Designing a minibinder for a Macrococcus armenti protein

The target is a DUF5996 family protein from Macrococcus armenti.

Target sequence: MEKEKETMHMLTQILGNYKPATAFQEPQWAHVMLDITTQGITTGLLHYEDKYFEININLLLHKITVIVDDQSKDLPLEDGTAIKDYYKAISTFLNDKGIHLSINNKLQEMDIKTPFEDDKDHHHYQPDIAVEVLKLKHRI

Starting binder sequence: SKEKLIEELEELLREAKAEAKEIRENYPNNKDAQRYLKKVERYIEALEKLIAELKIIPTEEVFDAFSKYRKDLIFSPAAFLDIMFVLIEFVN

This is the structural model for those sequences.
Amino acid sequence: MEKEKETMHMLTQILGNYKPATAFQEPQWAHVMLDITTQGITTGLLHYEDKYFEININLLLHKITVIVDDQSKDLPLEDGTAIKDYYKAISTFLNDKGIHLSINNKLQEMDIKTPFEDDKDHHHYQPDIAVEVLKLKHRI
Amino acid sequence: SKEKLIEELEELLREAKAEAKEIRENYPNNKDAQRYLKKVERYIEALEKLIAELKIIPTEEVFDAFSKYRKDLIFSPAAFLDIMFVLIEFVN
């Protein structure tokens, strides 16, 4: 399960990449702005210029949902899809909706040796493990 | 095992204490950082109580002990994943 844990960690790092810095927010603190929800992890409400957006990981329905104002796109979470594929799909949809954010490795929680766009190594999403995570969450 | 769970919680406690120290030293006049620091301090206190309790209770009471401190055990997503994967091993 180490590979599955690492894949989930990398998914949260993608979401953290979109959280804007506050006065004390350096790249290593971006992760503190994510929220845990009933079914997964969310950026919560974000804004860019005159638009609102949000990115959600759903561990029950096995998808990432990217929302820009009244439009959305679902990306399936599945075994074999790599971090680079998730990142590309998210950034492409945001860019198509007028949200032009560049990747910045310095905005991430940890020293990342491989940029998201090149990360082929983290491709181990297992739906049954994701559901077990949620079941255990509800017990604590 | 319960011992592995305690070890993971102790690592999270060390990380939380380091985080609190960094905020106190580097952001003493930042109102947002100080607000966050109060959350981290409650989290530290809850972790300490949970760890102490886990060391003396039977294994079958572990989940009840977690739920006692649920209000203040507000894990970051990274800590949440670490604990959930240890709990999967614990129940399996």

Every structure here, and every rise, fall or tie in binding, is a computational estimate rather than a measurement.

The starting binder is our parent sequence until a variant with better predicted binding replaces it. In its fourth helix, Met84 rests on target Val133, Leu136, Lys137 and Ile140, while Phe85 covers target Met1, Glu4, Lys5, Met8, Ile129 and Val133. Do the mutations M84F and F85P make this binder stickier?

Prediction: No, less sticky. Phe84 keeps the same partners, but Pro85 reaches only target Met1. Lost packing and proline's tendency to disrupt helices are plausible causes, though neither mutation is tested alone.

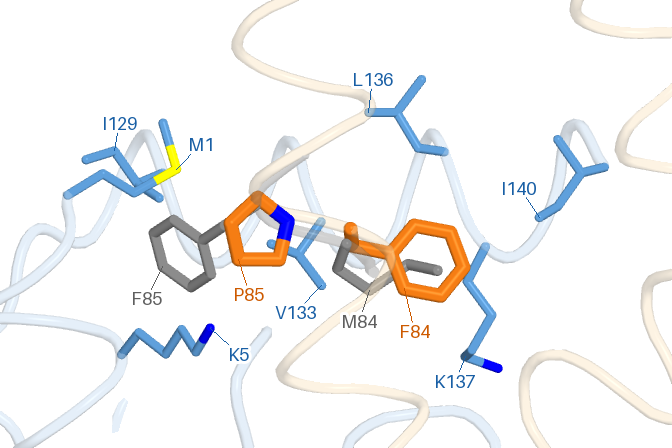
M84F and F85P near target Met1, Val133 and Leu136, with old side chains gray, new ones orange and target residues blue. Each close-up shows one of several predicted models, with close polar atoms joined by dashes; a bond that most other predictions lack is treated as absent in the text.

Arg70, in the binder's third helix, lies against target Ile140 and hydrogen-bonds to its backbone. Up, down or flat: how does R70M affect binding?

Prediction: Flat. Met70 keeps the packing, and binder Ser67 now bonds to that backbone, perhaps compensating.

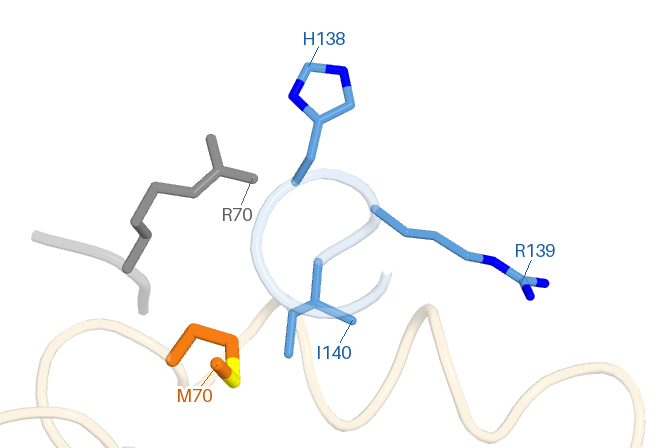
R70M beside target His138, Arg139 and Ile140.

In the fourth helix, Phe80 contacts target Ile36, Val133 and Lys137, and Ile88 contacts target Met1, Glu132 and Leu136. Is the F80K, I88N variant a gain or a loss?

Prediction: Seemingly a large loss. No reliable bound arrangement emerges, so there are no new contacts to read. Putting two polar side chains against largely hydrophobic surface is probably costly.

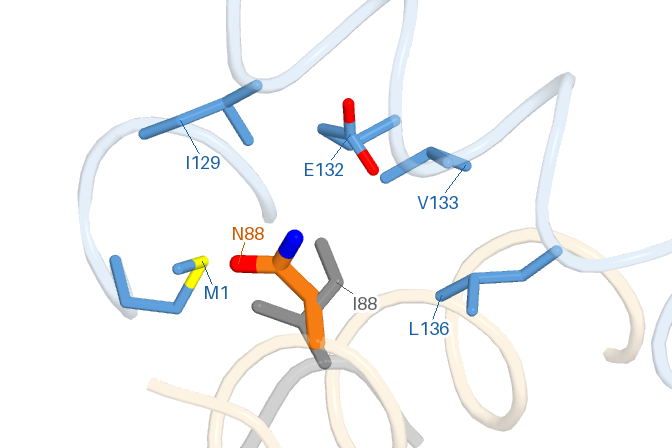
I88N with target Met1, Glu132 and Leu136.

Leu87, also in the fourth helix, leans on target Ile140. Does L87Y make the binder stickier?

Prediction: No, less sticky. Tyr87 meets target Leu136 instead, and binder Phe66 also loses Ile140. A bulky ring with a polar tip may fit this spot poorly.

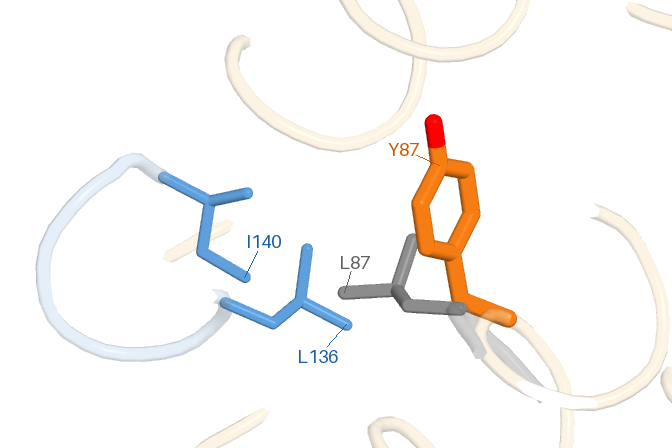
L87Y near target Leu136 and Ile140.

Binder Phe85 spans a broad target patch that includes Met1, Lys5, Met8 and Val133. Does F85L send binding up, down or leave it flat?

Prediction: Flat. Leu85 retains only target Met1 and Lys5. Elsewhere, binder Glu19 gains a hydrogen bond to target Trp29, but the contacts do not clearly explain why so much packing can go at no apparent cost.

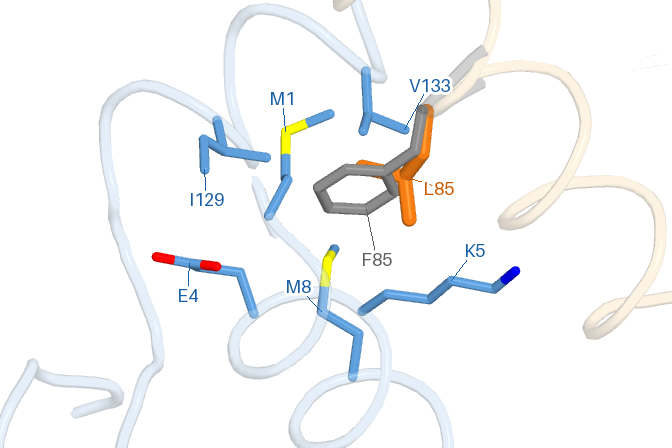
F85L among target Met1, Lys5, Met8 and Val133.

Tyr27, in a binder loop, grazes target Trp29, while Leu87 sits against target Ile140. Would you call Y27V with L87V a gain or a loss?

Prediction: Seemingly neither. Val27 has no lasting target contact, and Val87 shifts to target Leu136. The loop probably has little to lose, and valine keeps position 87 hydrophobic.

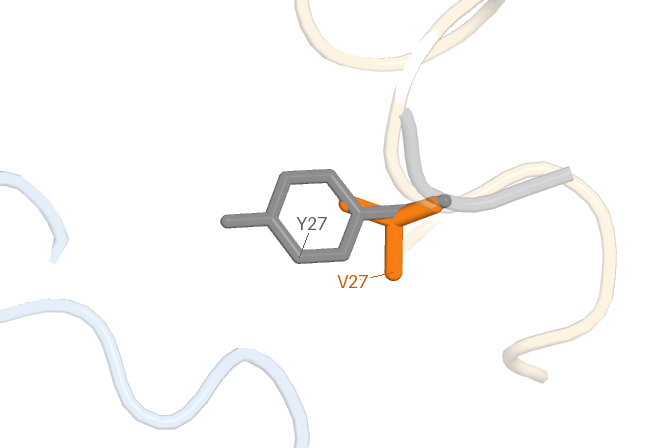
Y27V with the old binder overlaid on the new pose and no target residue near enough to draw.

Along the fourth helix, Leu81 nestles against target Met8 and His9, and Val91 touches target Leu136. Do L81S and V91W make the binder stickier?

Prediction: No, far less sticky. Ser81 only brushes target Lys5, Trp91 finds no steady partner, and binder Asp82 loses its hydrogen bond to target His9. Removing leucine's hydrophobic cover may matter, but the two mutations cannot be separated.

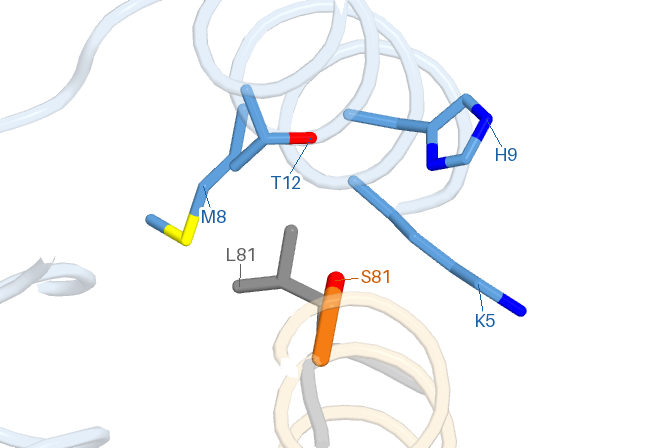
L81S near target Lys5, Met8, His9 and Thr12.

Binder Leu81 contacts target Met8 and His9, and Met84 contacts target Val133, Leu136, Lys137 and Ile140. With L81Y and M84Y, is binding up, down or flat?

Prediction: Down, by a lot. Tyr84 keeps the same neighbors, and Tyr81 reaches target Lys5, Met8, Leu59 and Val133, while binder Phe85 loses Met8. Two large rings may crowd the interface, so touching more residues need not mean fitting better.

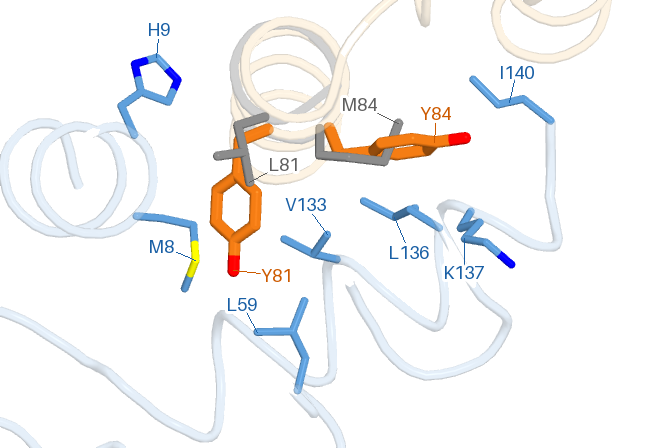
L81Y and M84Y with target Met8, His9, Leu59, Val133 and Ile140.

Phe75, in the loop before the fourth helix, lightly touches target Ile36 and Ile140. Binder Asp82 hydrogen-bonds to target His9. Is F75L with D82L a gain or a loss?

Prediction: Seemingly a loss. Leu75 has no persistent target contact, and Leu82 rests on His9 without the bond. The binder shifts, bringing its Glu8 and Glu19 near target Glu2 and Glu109, respectively, where like charges may repel.

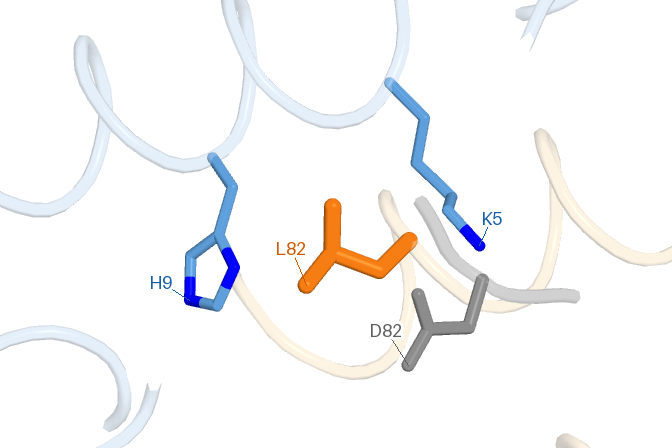
D82L beside target Lys5 and His9.

Ser67, in the third helix, just reaches target Ile140, while Phe85 covers the patch around target Met1 and Met8. Do S67L and F85L make the binder stickier?

Prediction: No, less sticky. Leu67 settles against Ile140, binder Phe66 loses that contact, and Leu85 again holds only target Met1 and Lys5. Since F85L alone is neutral, suspicion falls on the added bulk at 67, or on the combination.

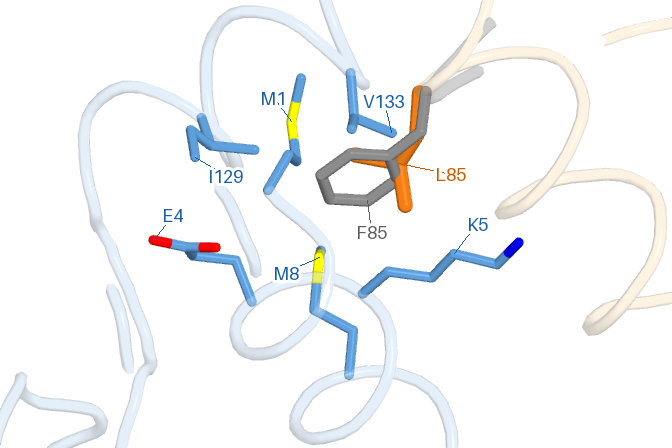
F85L with target Met1, Lys5, Met8 and Ile129.

Glu22, in the first helix, skims target Gln28 and Trp29, and Asp82 bonds to target His9. Where do E22A and D82Y take binding: up, down or flat?

Prediction: Flat. Ala22 makes no steady target contact, and Tyr82 lies against target Lys5. That packing may offset the lost bond, or the bond may contribute little.

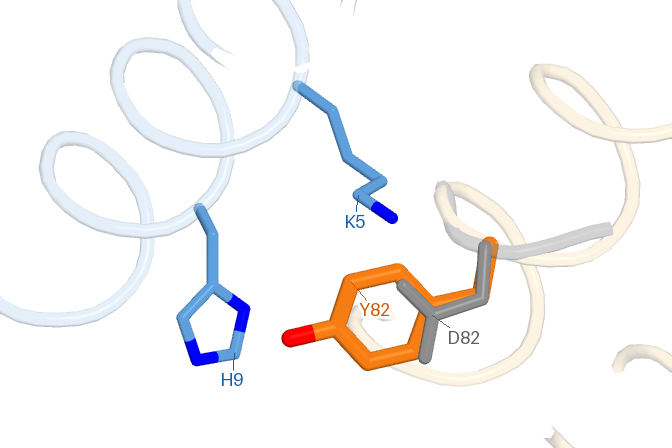
D82Y near target Lys5 and His9.

Consider binder Asp82 and its bond to target His9 on their own. Is D82L a gain or a loss?

Prediction: Seemingly a wash. Leu82 merely grazes target Lys5, so the bond looks dispensable. The earlier loss with F75L and D82L therefore points to F75L or to the pairing.

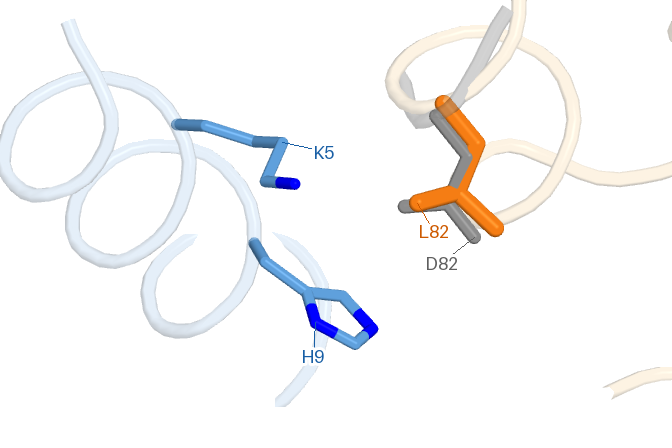
D82L with target Lys5 and His9.

Tyr36, in the second helix, lies against target Trp29 and Val32. Does Y36L make the binder stickier?

Prediction: No, about equally sticky. Leu36 contacts target Phe24 instead, apparently trading one hydrophobic contact for another of similar value.

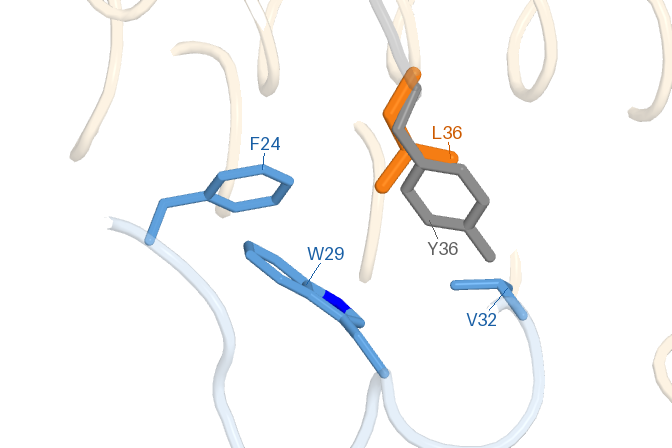
Y36L among target Phe24, Trp29 and Val32.

Ala78, early in the fourth helix, makes only glancing contact with target His9 and Glu109. Up, down or flat for A78S?

Prediction: Up, and this variant becomes the parent sequence. Ser78 and binder Pro77 both meet target His31, while binder Ser67 gains target Ile140 and Ile88 gains target Val133. A small polar group may suit the histidine, but similar contacts appear in variants that do not improve, so the cause is uncertain.

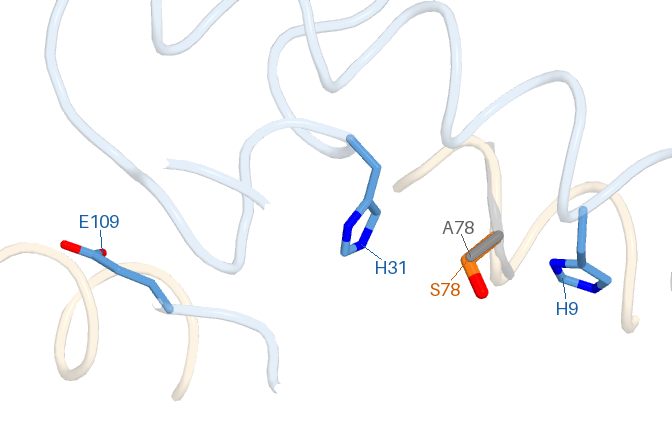
A78S near target His9, His31 and Glu109.

In the new parent sequence, Asp82 still bonds to target His9, and Phe85 still spans its patch, including target Met8 and Val133. Are D82S and F85Y together a gain or a loss?

Prediction: Seemingly a loss. Ser82 hardly reaches His9, and Tyr85 gives up Met8 and Val133. Position 82 tolerates other changes, so the likelier problem is a hydroxyl in a hydrophobic patch, though F85Y is not tested alone.

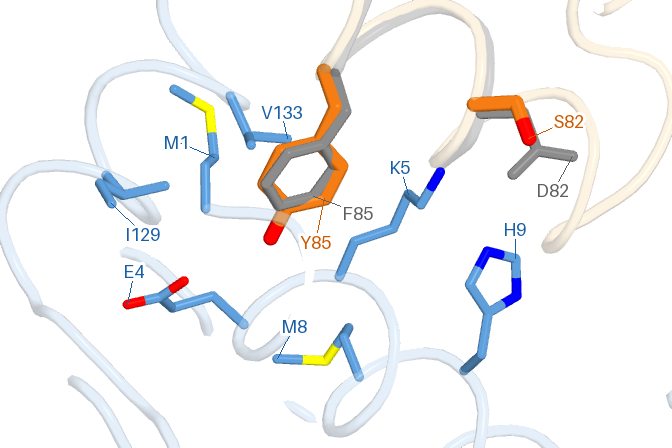
D82S and F85Y with target Lys5, Met8, His9 and Val133.

Binder Leu87 rests on target Ile140. Does L87M make the binder stickier?

Prediction: No, about equally sticky. Met87 keeps that contact, although binder Phe63 and Met84 lose theirs with Ile140. Like valine, methionine seems an adequate nonpolar substitute.

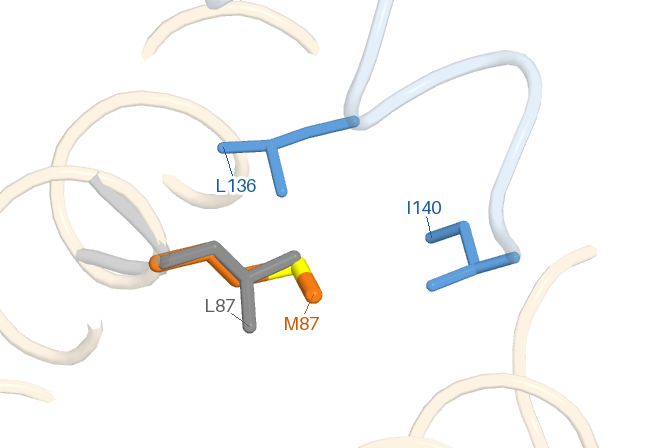
L87M beside target Leu136 and Ile140.

Start again from Leu87 against target Ile140. With L87R, is binding up, down or flat?

Prediction: Down. Arg87 touches target Leu136 and Ile140 and hydrogen-bonds to the Leu136 backbone, but binder Phe63 and Ser67 lose Ile140. One bond probably cannot repay placing a charge among hydrophobic groups, near the positive target Arg139.

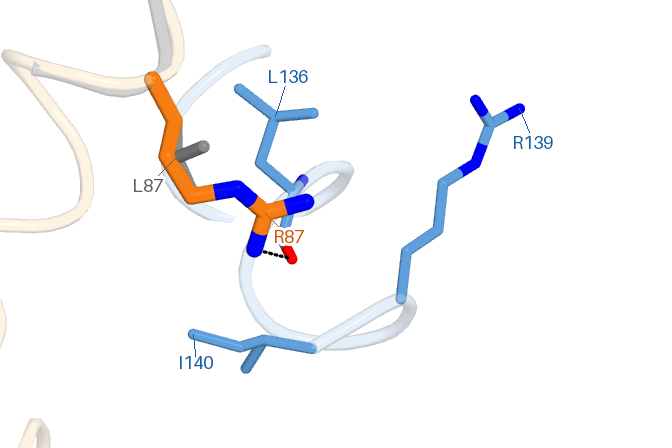
L87R with target Leu136, Arg139 and Ile140.

Binder Phe85 contacts target Met1, Glu4, Lys5, Met8, Ile129 and Val133. Would you judge F85M a gain or a loss?

Prediction: Seemingly a loss. Met85 keeps only Met1, Lys5 and Ile129. A flexible chain may fill the patch less well than a ring, but leucine is tolerated in the earlier parent sequence with even less contact, so coverage alone cannot explain this.

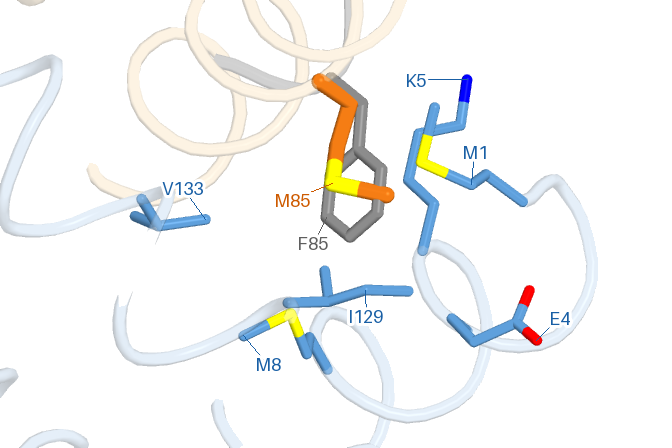
F85M among target Met1, Lys5, Met8, Ile129 and Val133.

Pro77, near the start of the fourth helix, touches target His31 and Leu34, while Ile88 touches target Met1, Glu132, Val133 and Leu136. Do P77A and I88M make the binder stickier?

Prediction: Yes, stickier, and both mutations join the parent sequence. Ala77 contacts target Leu34 and Ile41, Met88 adds target Ile129 to the existing partners, and binder Leu87 gains target Leu136. Methionine's reach and alanine's ease in a helix could each help, but neither can take the credit alone.

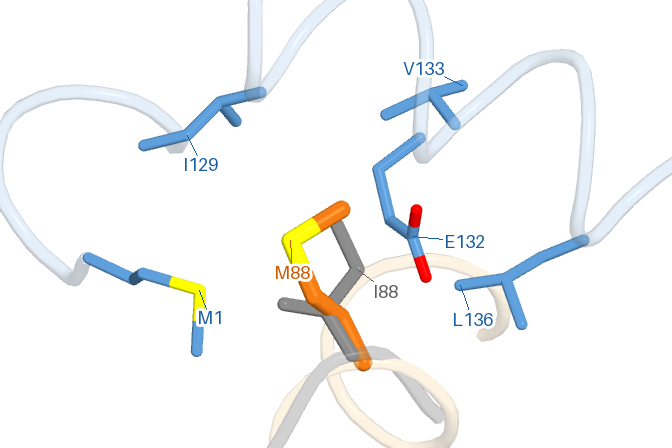
I88M with target Met1, Ile129, Glu132, Val133 and Leu136.

The best design overall carries P77A, A78S and I88M, and is predicted to bind far better than the starting binder, with a confidently modelled interface.

Final binder sequence: SKEKLIEELEELLREAKAEAKEIRENYPNNKDAQRYLKKVERYIEALEKLIAELKIIPTEEVFDAFSKYRKDLIFSASAFLDIMFVLMEFVN

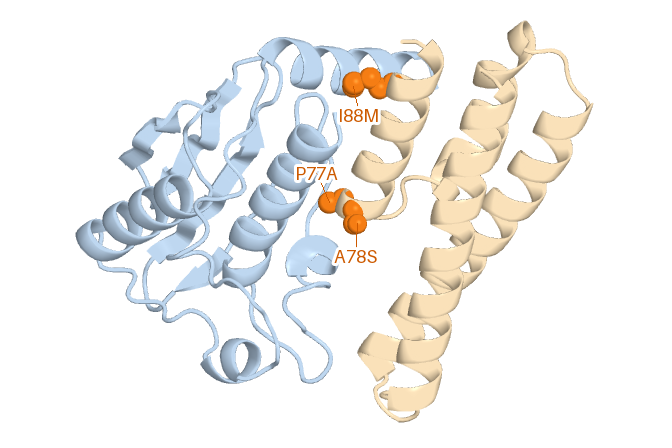
The final complex, with the target pale blue, the binder pale orange and side chains that differ from the start as orange spheres.

For this target, the predictions favor a hydrophobic face on the binder's fourth helix. Phe80, Leu81, Met84, Phe85, Leu87 and Met88 cover a target surface built around Met1, Met8, Ile36, Ile129, Val133, Leu136 and Ile140. Position 85 does best with phenylalanine or leucine, and position 87 with a nonpolar, nonaromatic side chain. Small residues at 77 and 78, near target Leu34, Ile41 and His31, work well alongside methionine at 88.

In the final model, binder Phe63, Phe66, Ser67 and Arg70 gather around target Ile140, while Glu19, Ile23, Tyr27 and Tyr36 contact target Trp29. The predictions tolerate leucine at 36 and the loss of the hydrogen bond from either 70 or 82.

They disfavor tyrosine or arginine at 87 and methionine at 85. On evidence from paired mutations only, they also discourage polar residues at 80, 81 and 88, aromatic rings at 81 and 84, proline or tyrosine at 85, and leucine at 67 or 75. Throughout, they favor side chains that fit the hydrophobic surface over those that simply add bulk or a hydrogen bond.